The binder covers a patch on subunit 2 of molybdopterin (MPT) converting factor from Thermoplasmatales, where helices, strands and loops present aromatic and aliphatic side chains among charged ones. It is a 64-residue minibinder that meets this surface mainly with two helices.

Target sequence: MIEFTNDKINKDKIIDSLRSGMAGAIVTFSGTVRSFDETSDNIRALYYEAYIDMAESIIRGIIDDAKSRYNIIDASVSQRLGIIPVGDESIYIAVSAPHRNDAFDACRFIIDRIKTEPPIWKKEIYNDSELWKSDFK

Starting binder: GLTEAEKLKQIIEKLTEFPGIEIEQIGDLVEVKKSSIKTDRQKELVKQLEKIVKKQGKKFKIVN

Modelled complex:
Amino acid sequence: MIEFTNDKINKDKIIDSLRSGMAGAIVTFSGTVRSFDETSDNIRALYYEAYIDMAESIIRGIIDDAKSRYNIIDASVSQRLGIIPVGDESIYIAVSAPHRNDAFDACRFIIDRIKTEPPIWKKEIYNDSELWKSDFK
Amino acid sequence: GLTEAEKLKQIIEKLTEFPGIEIEQIGDLVEVKKSSIKTDRQKELVKQLEKIVKKQGKKFKIVN
């Protein structure tokens, strides 16, 4: 499943969708909004936007590549768009596999490629200014 | 913030790097080399690129 949502990510629904008698592991990644980065320590929120149709196509390709490289059953990606306050999840990734090493490796592979390939942009929101990041995320 | 034109430029750069679709932008014209469109995934990405280009009021061509 690939989801773009303006609402809080429903992590329990995602994990429940991946439960299987074939799965010996589910590995997840939660990308959470920090109050700081390399350039600032007063971040109040992030704002995310995307070219959704192209982003979905690219993320599907990333998941297909992960399936060809690792023995996984399924993977889910949920990206939140709009204003996301500090502490909330911006992205959630879940991978099910028969064995834990494939689940860990595929989850890492997926997040590393999602950070650079799809057309998803973030803007940092401070108490009194805004800053767009120069690359995809 | 980033303009739609700046986002298009970033998309073109990234698609040229991976999956390696040959794309040039010359003013308001975006050209894609037909020989660089080989896989079903690349074909889908070219379709999505065309939609973005046309939504910005720009021209799109697939060239030999």

At the start, the binder's first helix lies against target Y51, M54, P119 and W121, while its second runs along the target helix carrying M54, I58 and D65. All structures and binding outcomes here are computed predictions, and none comes from an assay.

Each round mutates the parent sequence, meaning the best design so far, and is compared with it. Mutations are carried forward only when the variant comes out ahead.

## Round 1: Q10F and E44Y

What happens when Q10F and E44Y put an aromatic ring on each binder helix?

Prediction: The variant is predicted to bind far worse. In the parent sequence, Q10 hydrogen-bonds to target W121 and E44 grazes target S57. Phenylalanine cannot make the same hydrogen bond, which may matter, but the variant has no reliable modelled placement and neither mutation can be singled out.

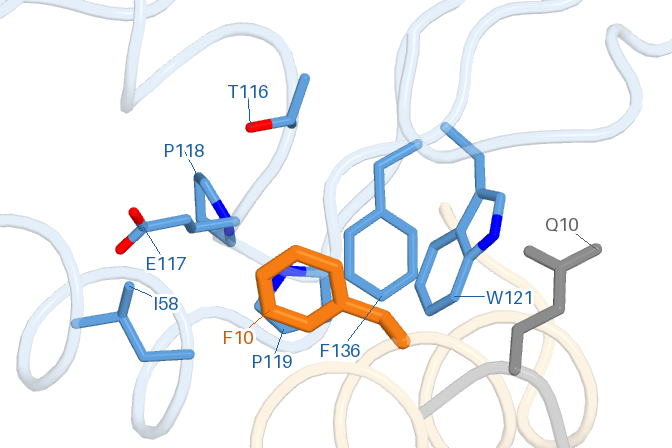
Q10F laid onto the earlier pose, with the old side chain gray, the new one orange, and target residues including P119, W121 and F136 blue. These views use one predicted model apiece and draw its polar contacts as dashes; a bond that most other predictions lack is treated as absent in the text.

## Round 2: K7V and Q56M

How does the binder fare when K7V and Q56M make two polar positions hydrophobic?

Prediction: It comes out far behind. V7 still rests against target Y51 and W121, but lacks the salt bridge from K7 to target E49. Binder E4 also loses its hydrogen bond to target Y51, and binder I11 its contact with target P119. Position 56 only skims target Y51 either way, so losing the lysine is the likelier cause, though it is not tested alone.

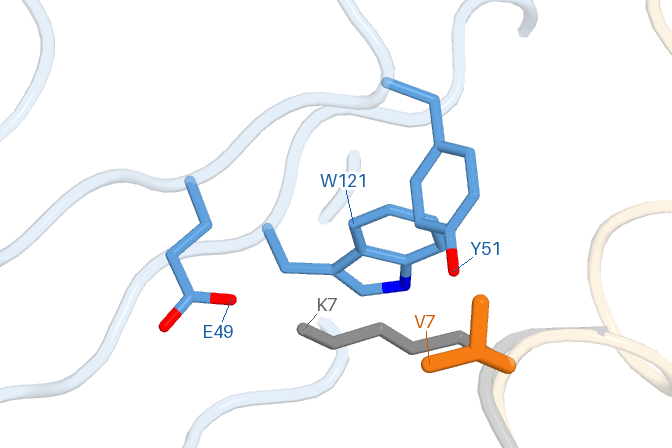
K7V beside target E49, Y51 and W121.

## Round 3: I52S and Q56V

What do the smaller side chains of I52S and Q56V do on the second helix?

Prediction: The predicted effect is negative. I52 touches both Y51 and M54 of the target, whereas serine reaches only Y51, and V56 gives up a faint contact with that tyrosine. Binder R41 gains a salt bridge to target D64, but this plausibly fails to repay the lost hydrophobic cover.

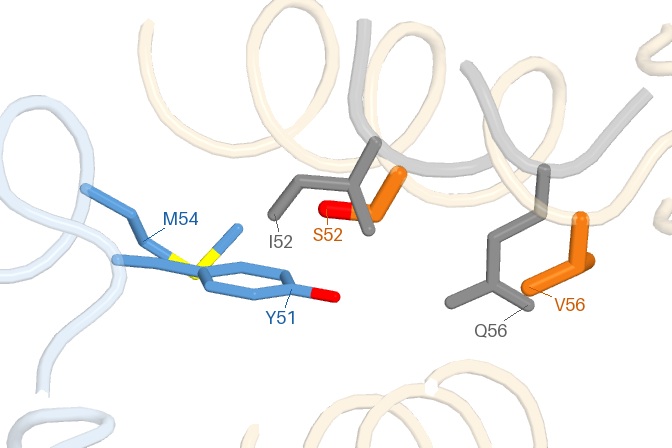
I52S and Q56V with target Y51 and M54.

## Round 4: I11W

What follows when I11W places tryptophan in the middle of the interface?

Prediction: The variant is far inferior by the score. I11 nestles among target Y51, M54, P119 and W121. Tryptophan leaves M54, reaches target I58, E117 and P118, and shifts the binder. New polar contacts form, but binder L15 also parts from target M54 and binder E4 loses its hydrogen bond. The ring appears too bulky for the original fit.

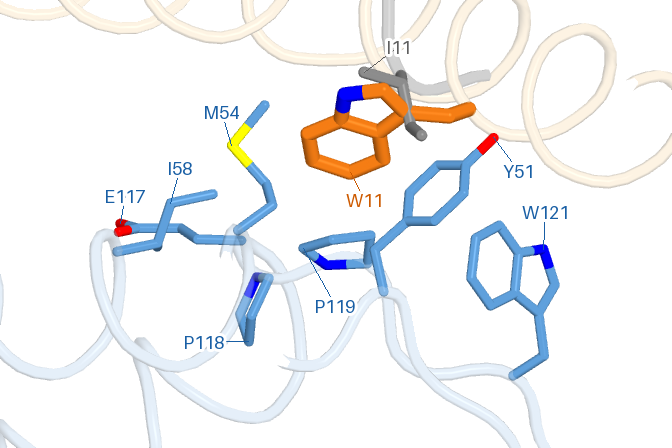
I11W among target Y51, M54, I58, E117, P118, P119 and W121.

## Round 5: K14E and L45F

What comes of pairing a charge reversal, K14E, with a larger hydrophobic side chain, L45F?

Prediction: Binding is predicted to be far worse. K14 normally lies against target F136, and L45 against target I58. The variant finds no dependable pose, so contacts cannot explain the result. Repulsion from nearby target E117 and crowding at I58 are both possibilities.

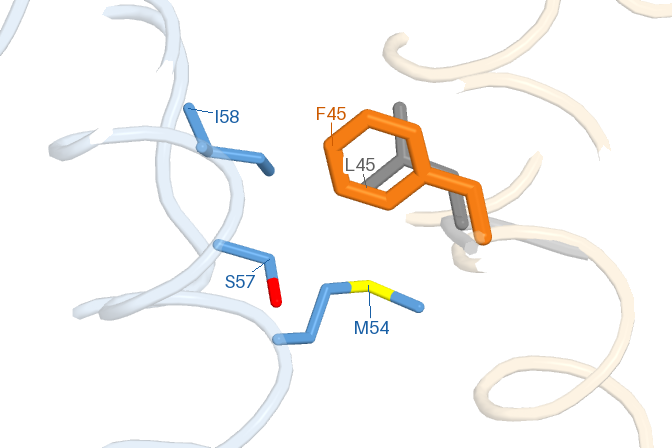
L45F with target M54, S57 and I58.

## Round 6: I11F

How does I11F, with a smaller ring than tryptophan, compare with the parent sequence?

Prediction: It comes out behind. F11 keeps target Y51, M54 and P119 and adds I58 and F136, but loses W121. Binder E4 and K7 lose contacts with target Y51, as does binder L15 with target M54. Both rings tried here seem to gain their own contacts at their neighbours' expense.

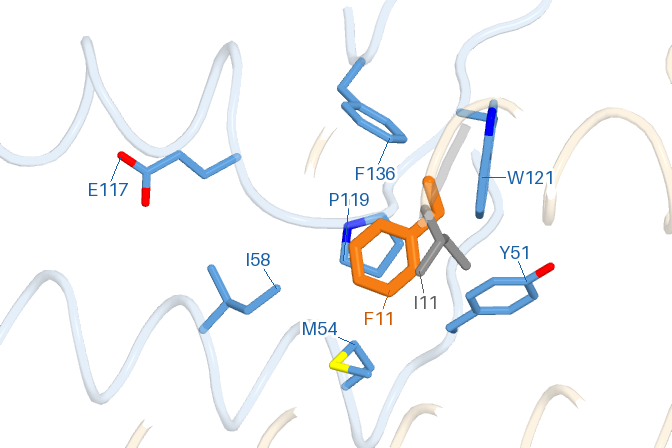
I11F surrounded by target residues including Y51, M54, I58, W121 and F136.

## Round 7: Q42H

Does Q42H, on the second helix, make a difference?

Prediction: Predicted binding is essentially unchanged, and Q42 stays. Neither glutamine nor histidine makes a lasting contact with the target, which probably explains the indifference.

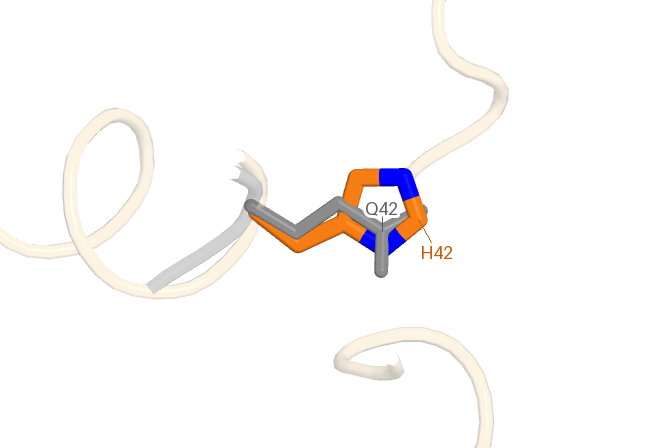
Q42H, with no target residue close enough to be drawn.

## Round 8: G1F and L49I

What is the effect of G1F at the binder's tip together with L49I on the second helix?

Prediction: The pair is inferior by the score. G1 hardly reaches target W132, while F1 lies against both W132 and target Y47. I49 likewise turns a marginal contact with target M54 into a fuller one. These gains do not explain the decline, and they show that added contact is no guarantee of a better prediction.

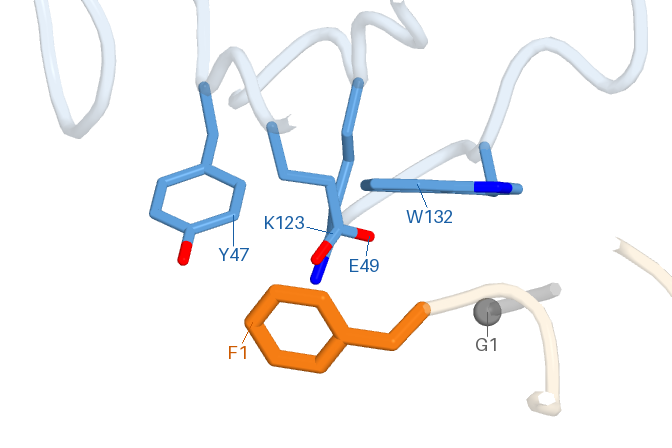
G1F near target Y47, E49, K123 and W132.

## Round 9: K14Q

What happens when K14Q removes a positive charge from the first helix?

Prediction: The variant is predicted to bind better and becomes the parent sequence. K14 leans on target F136, whereas Q14 settles against target E117. Charge alone would favor lysine near a glutamate, so the shorter, neutral amide may simply fit beside this target loop more comfortably.

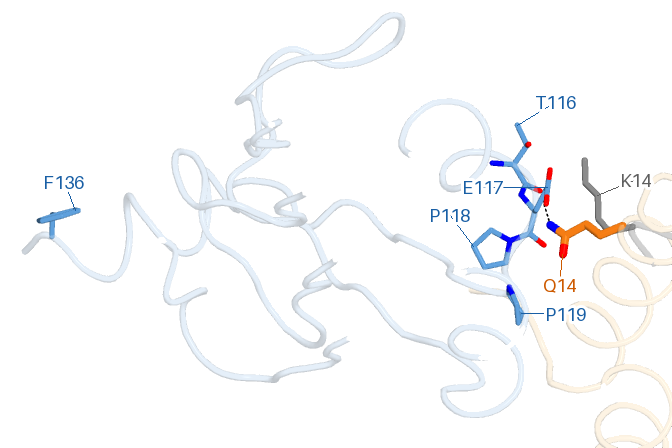
K14Q with target T116, E117, P118, P119 and F136.

## Round 10: E4K and E44D

How do a reversed charge, E4K, and a shortened acid, E44D, work together?

Prediction: Their predicted effect is positive, and both are carried forward. K4 gives up the hydrogen bond from E4 to target Y51, but D44 forms one with target S57, which E44 only brushed. Elsewhere, binder Q14 picks up target F136 and binder E17 forms a salt bridge with target K137. The shorter acid may be better placed for the serine, though neither mutation can be credited alone.

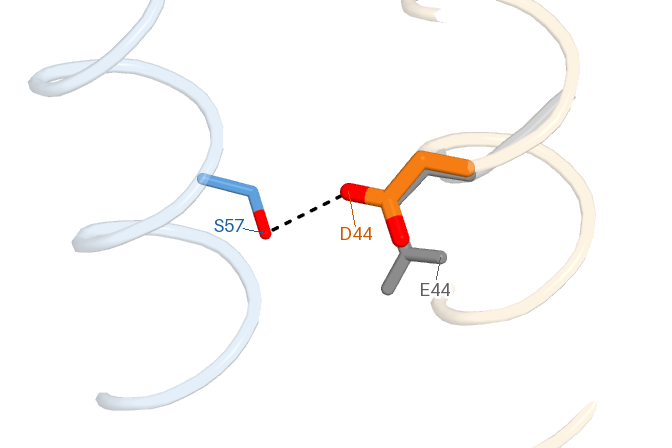
E44D next to target S57.

## Round 11: L2P and Q48L

What do L2P in the opening loop and Q48L on the second helix bring?

Prediction: The variant comes out ahead and is the new parent sequence. Both positions keep their target partners: W121 and W132 for position 2, D53 and M54 for position 48. Leucine may suit the methionine better, and proline may stiffen the loop, but their effects are not separated. Binder R41 also switches its salt bridge from target D65 to D64 and leaves the like charge of target R113, while binder F18 loses target E117.

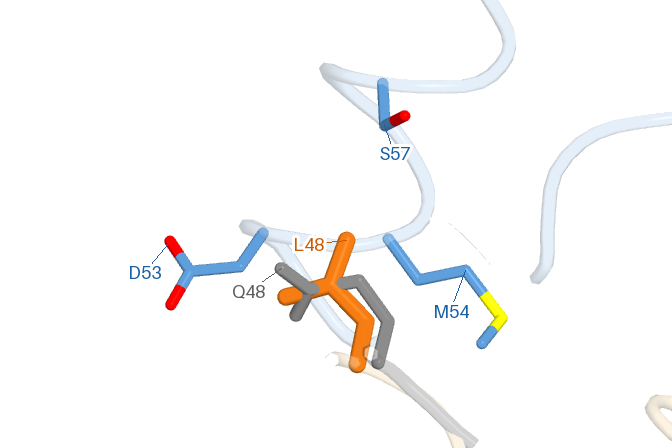
Q48L against target D53, M54 and S57.

## Round 12: Q14K

With the surroundings now changed, what does restoring lysine through Q14K do?

Prediction: The reversal is predicted to bind worse. Q14 contacts target E117, F136 and K137. Lysine retains only F136 of these, although it adds a hydrogen bond to the backbone of target T116. Glutamine is thus preferred in two backgrounds, perhaps because it fits without bringing a positive charge near target K137.

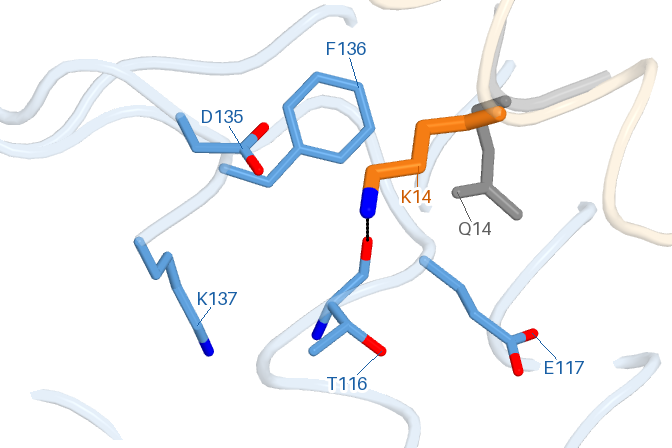
Q14K with target T116, E117, D135, F136 and K137.

## Round 13: L48E and L49Y

How does the second helix respond when L48E and L49Y replace adjacent leucines?

Prediction: The predicted effect is strongly negative. L48 sits against target D53 and M54, with L49 at the fringe of M54. No trustworthy pose emerges for the variant. An acid beside D53 could be repelled and tyrosine could crowd the methionine, but both remain conjectures.

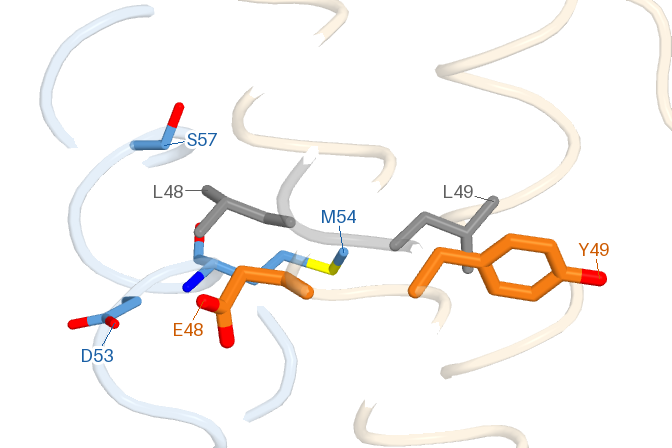
L48E and L49Y with target D53, M54 and S57.

## Round 14: Q10E and I11W

What if I11W is tried in this background, together with Q10E?

Prediction: The variant falls far behind in the prediction. It adopts a different pose, in which E10 only grazes target S57, without the glutamine's hydrogen bond to target W121 or its contact with F136. W11 lies on target M54, S57 and I58 and hydrogen-bonds to S57, abandoning Y51, P119, W121 and F136. Round 4 suggests that tryptophan could account for much of the loss.

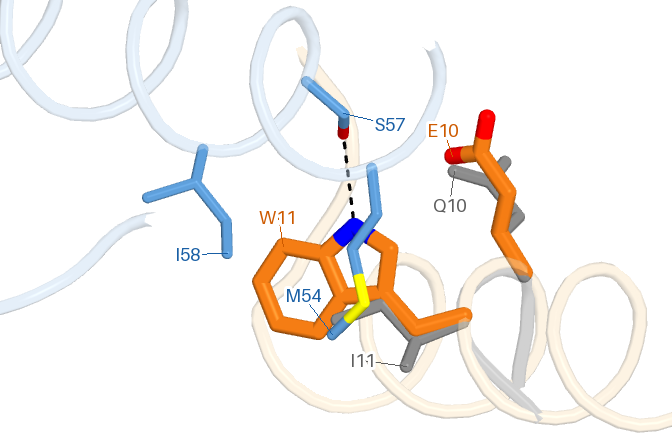
I11W and Q10E near target M54, S57 and I58, with the old binder laid onto the new pose.

## Round 15: E17D

Does it matter if E17D shortens an acid on the first helix?

Prediction: The two designs are about level by the score, so E17 is retained. Either acid forms the salt bridge with target K137, suggesting that length matters little here. Binder R41 also regains its salt bridge to target D65, with no evident net benefit.

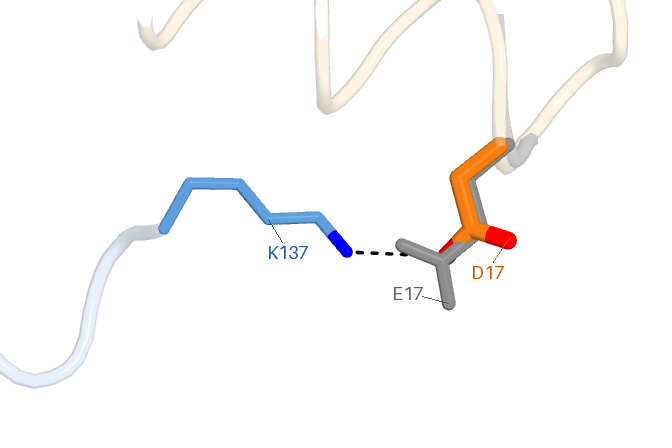
E17D beside target K137.

## Round 16: Q14K and L48F

What results from combining Q14K with the aromatic substitution L48F?

Prediction: This combination is predicted to bind far worse. K14 again keeps target F136 while losing E117 and K137. F48 holds target D53 and M54 and extends to S57, and binder F18 regains target E117. Since Q14K alone costs less, the ring at position 48 probably adds a penalty, though the contacts do not show why.

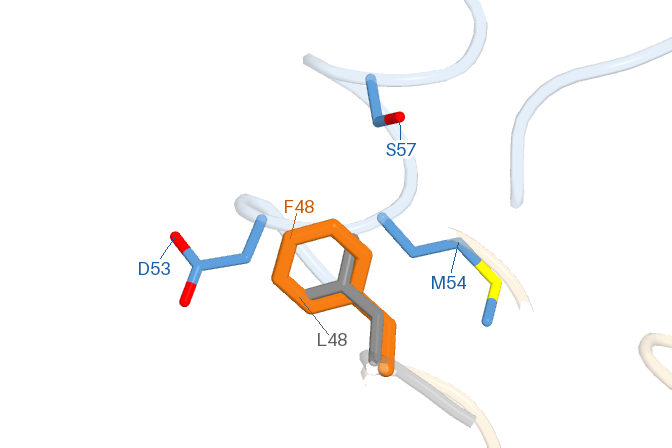
L48F with target D53, M54 and S57.

## Round 17: P2I

What changes when P2I replaces the proline in the opening loop?

Prediction: The predicted effect is neutral, and P2 remains. Isoleucine keeps target W132 but loses W121, while binder F18 picks up target E117. Proline's rigidity therefore seems dispensable, which hints that Q48L mattered more in round 11.

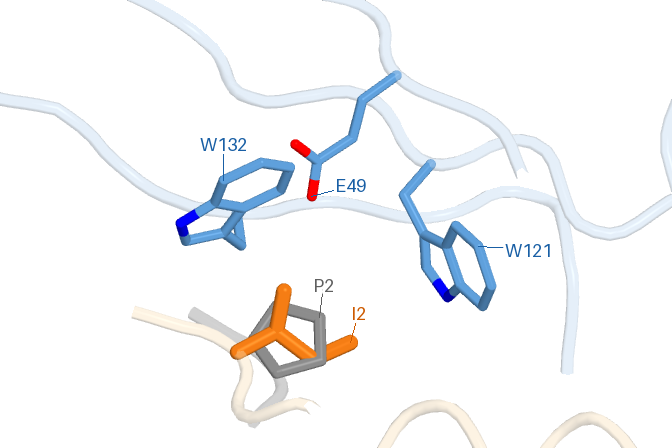
P2I near target E49, W121 and W132.

## Round 18: P2I and L45F

How does P2I fare when L45F accompanies it?

Prediction: The variant is far inferior by the score. In the parent sequence, P2 meets target W121 and W132 and L45 meets target I58, but the variant cannot be placed with confidence. Because P2I alone is neutral, L45F is the likely cause, in keeping with round 5. The space beside I58 may be too tight for a ring.

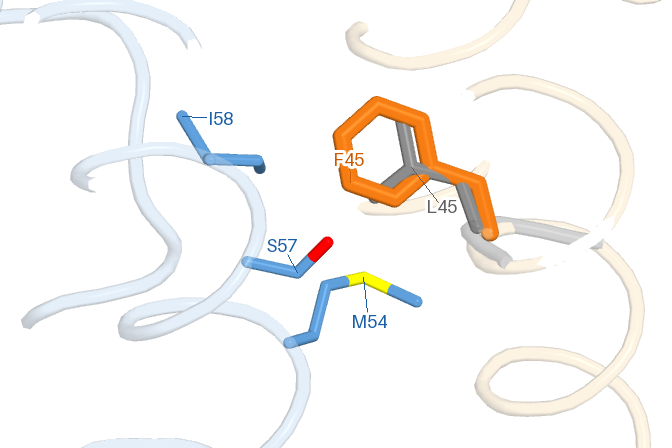
L45F beside target M54, S57 and I58.

## The resulting design

The best design is the one from round 11, carrying L2P, E4K, K14Q, E44D and Q48L. It is predicted to bind far better than the starting binder, and its interface is modelled with confidence.

Final binder: GPTKAEKLKQIIEQLTEFPGIEIEQIGDLVEVKKSSIKTDRQKDLVKLLEKIVKKQGKKFKIVN

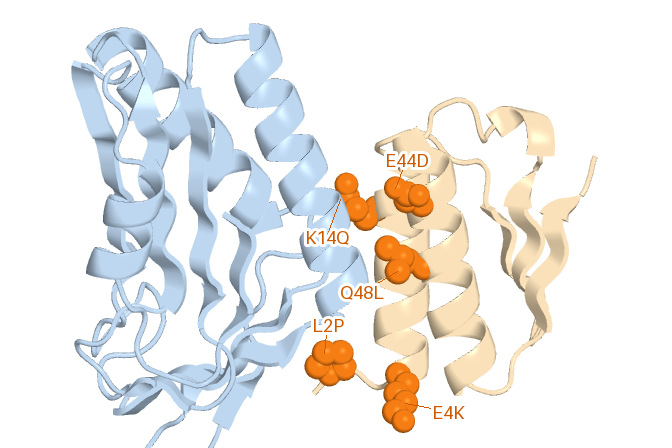
The whole final complex, with the target pale blue, the binder pale orange, and side chains that differ from the start as orange spheres.

## What this target wants

The predictions favor an aliphatic core of moderate size. Binder I11 sits among target Y51, M54, P119, W121 and F136. Binder L15, L48 and I52 gather around target M54, and L45 covers target I58. At the edge, either proline or isoleucine at binder position 2 serves against target W132.

Around that core, the favored design places polar side chains by matching partners. Binder K7 pairs with target E49, Q10 hydrogen-bonds to target W121, and D44 to target S57. Either acid at position 17 pairs with target K137, and R41 with target D64. Neutral glutamine in place of lysine at position 14 is the best-supported gain, since it is tested alone in both directions.

The predictions argue against aromatic rings at binder position 11, and probably at 45 and 48, even where a ring reaches more of the target. With less certainty, because the mutations come in pairs, they also discourage removing K7 or Q10, shrinking I52 to serine, and placing an acid at position 14 or 48.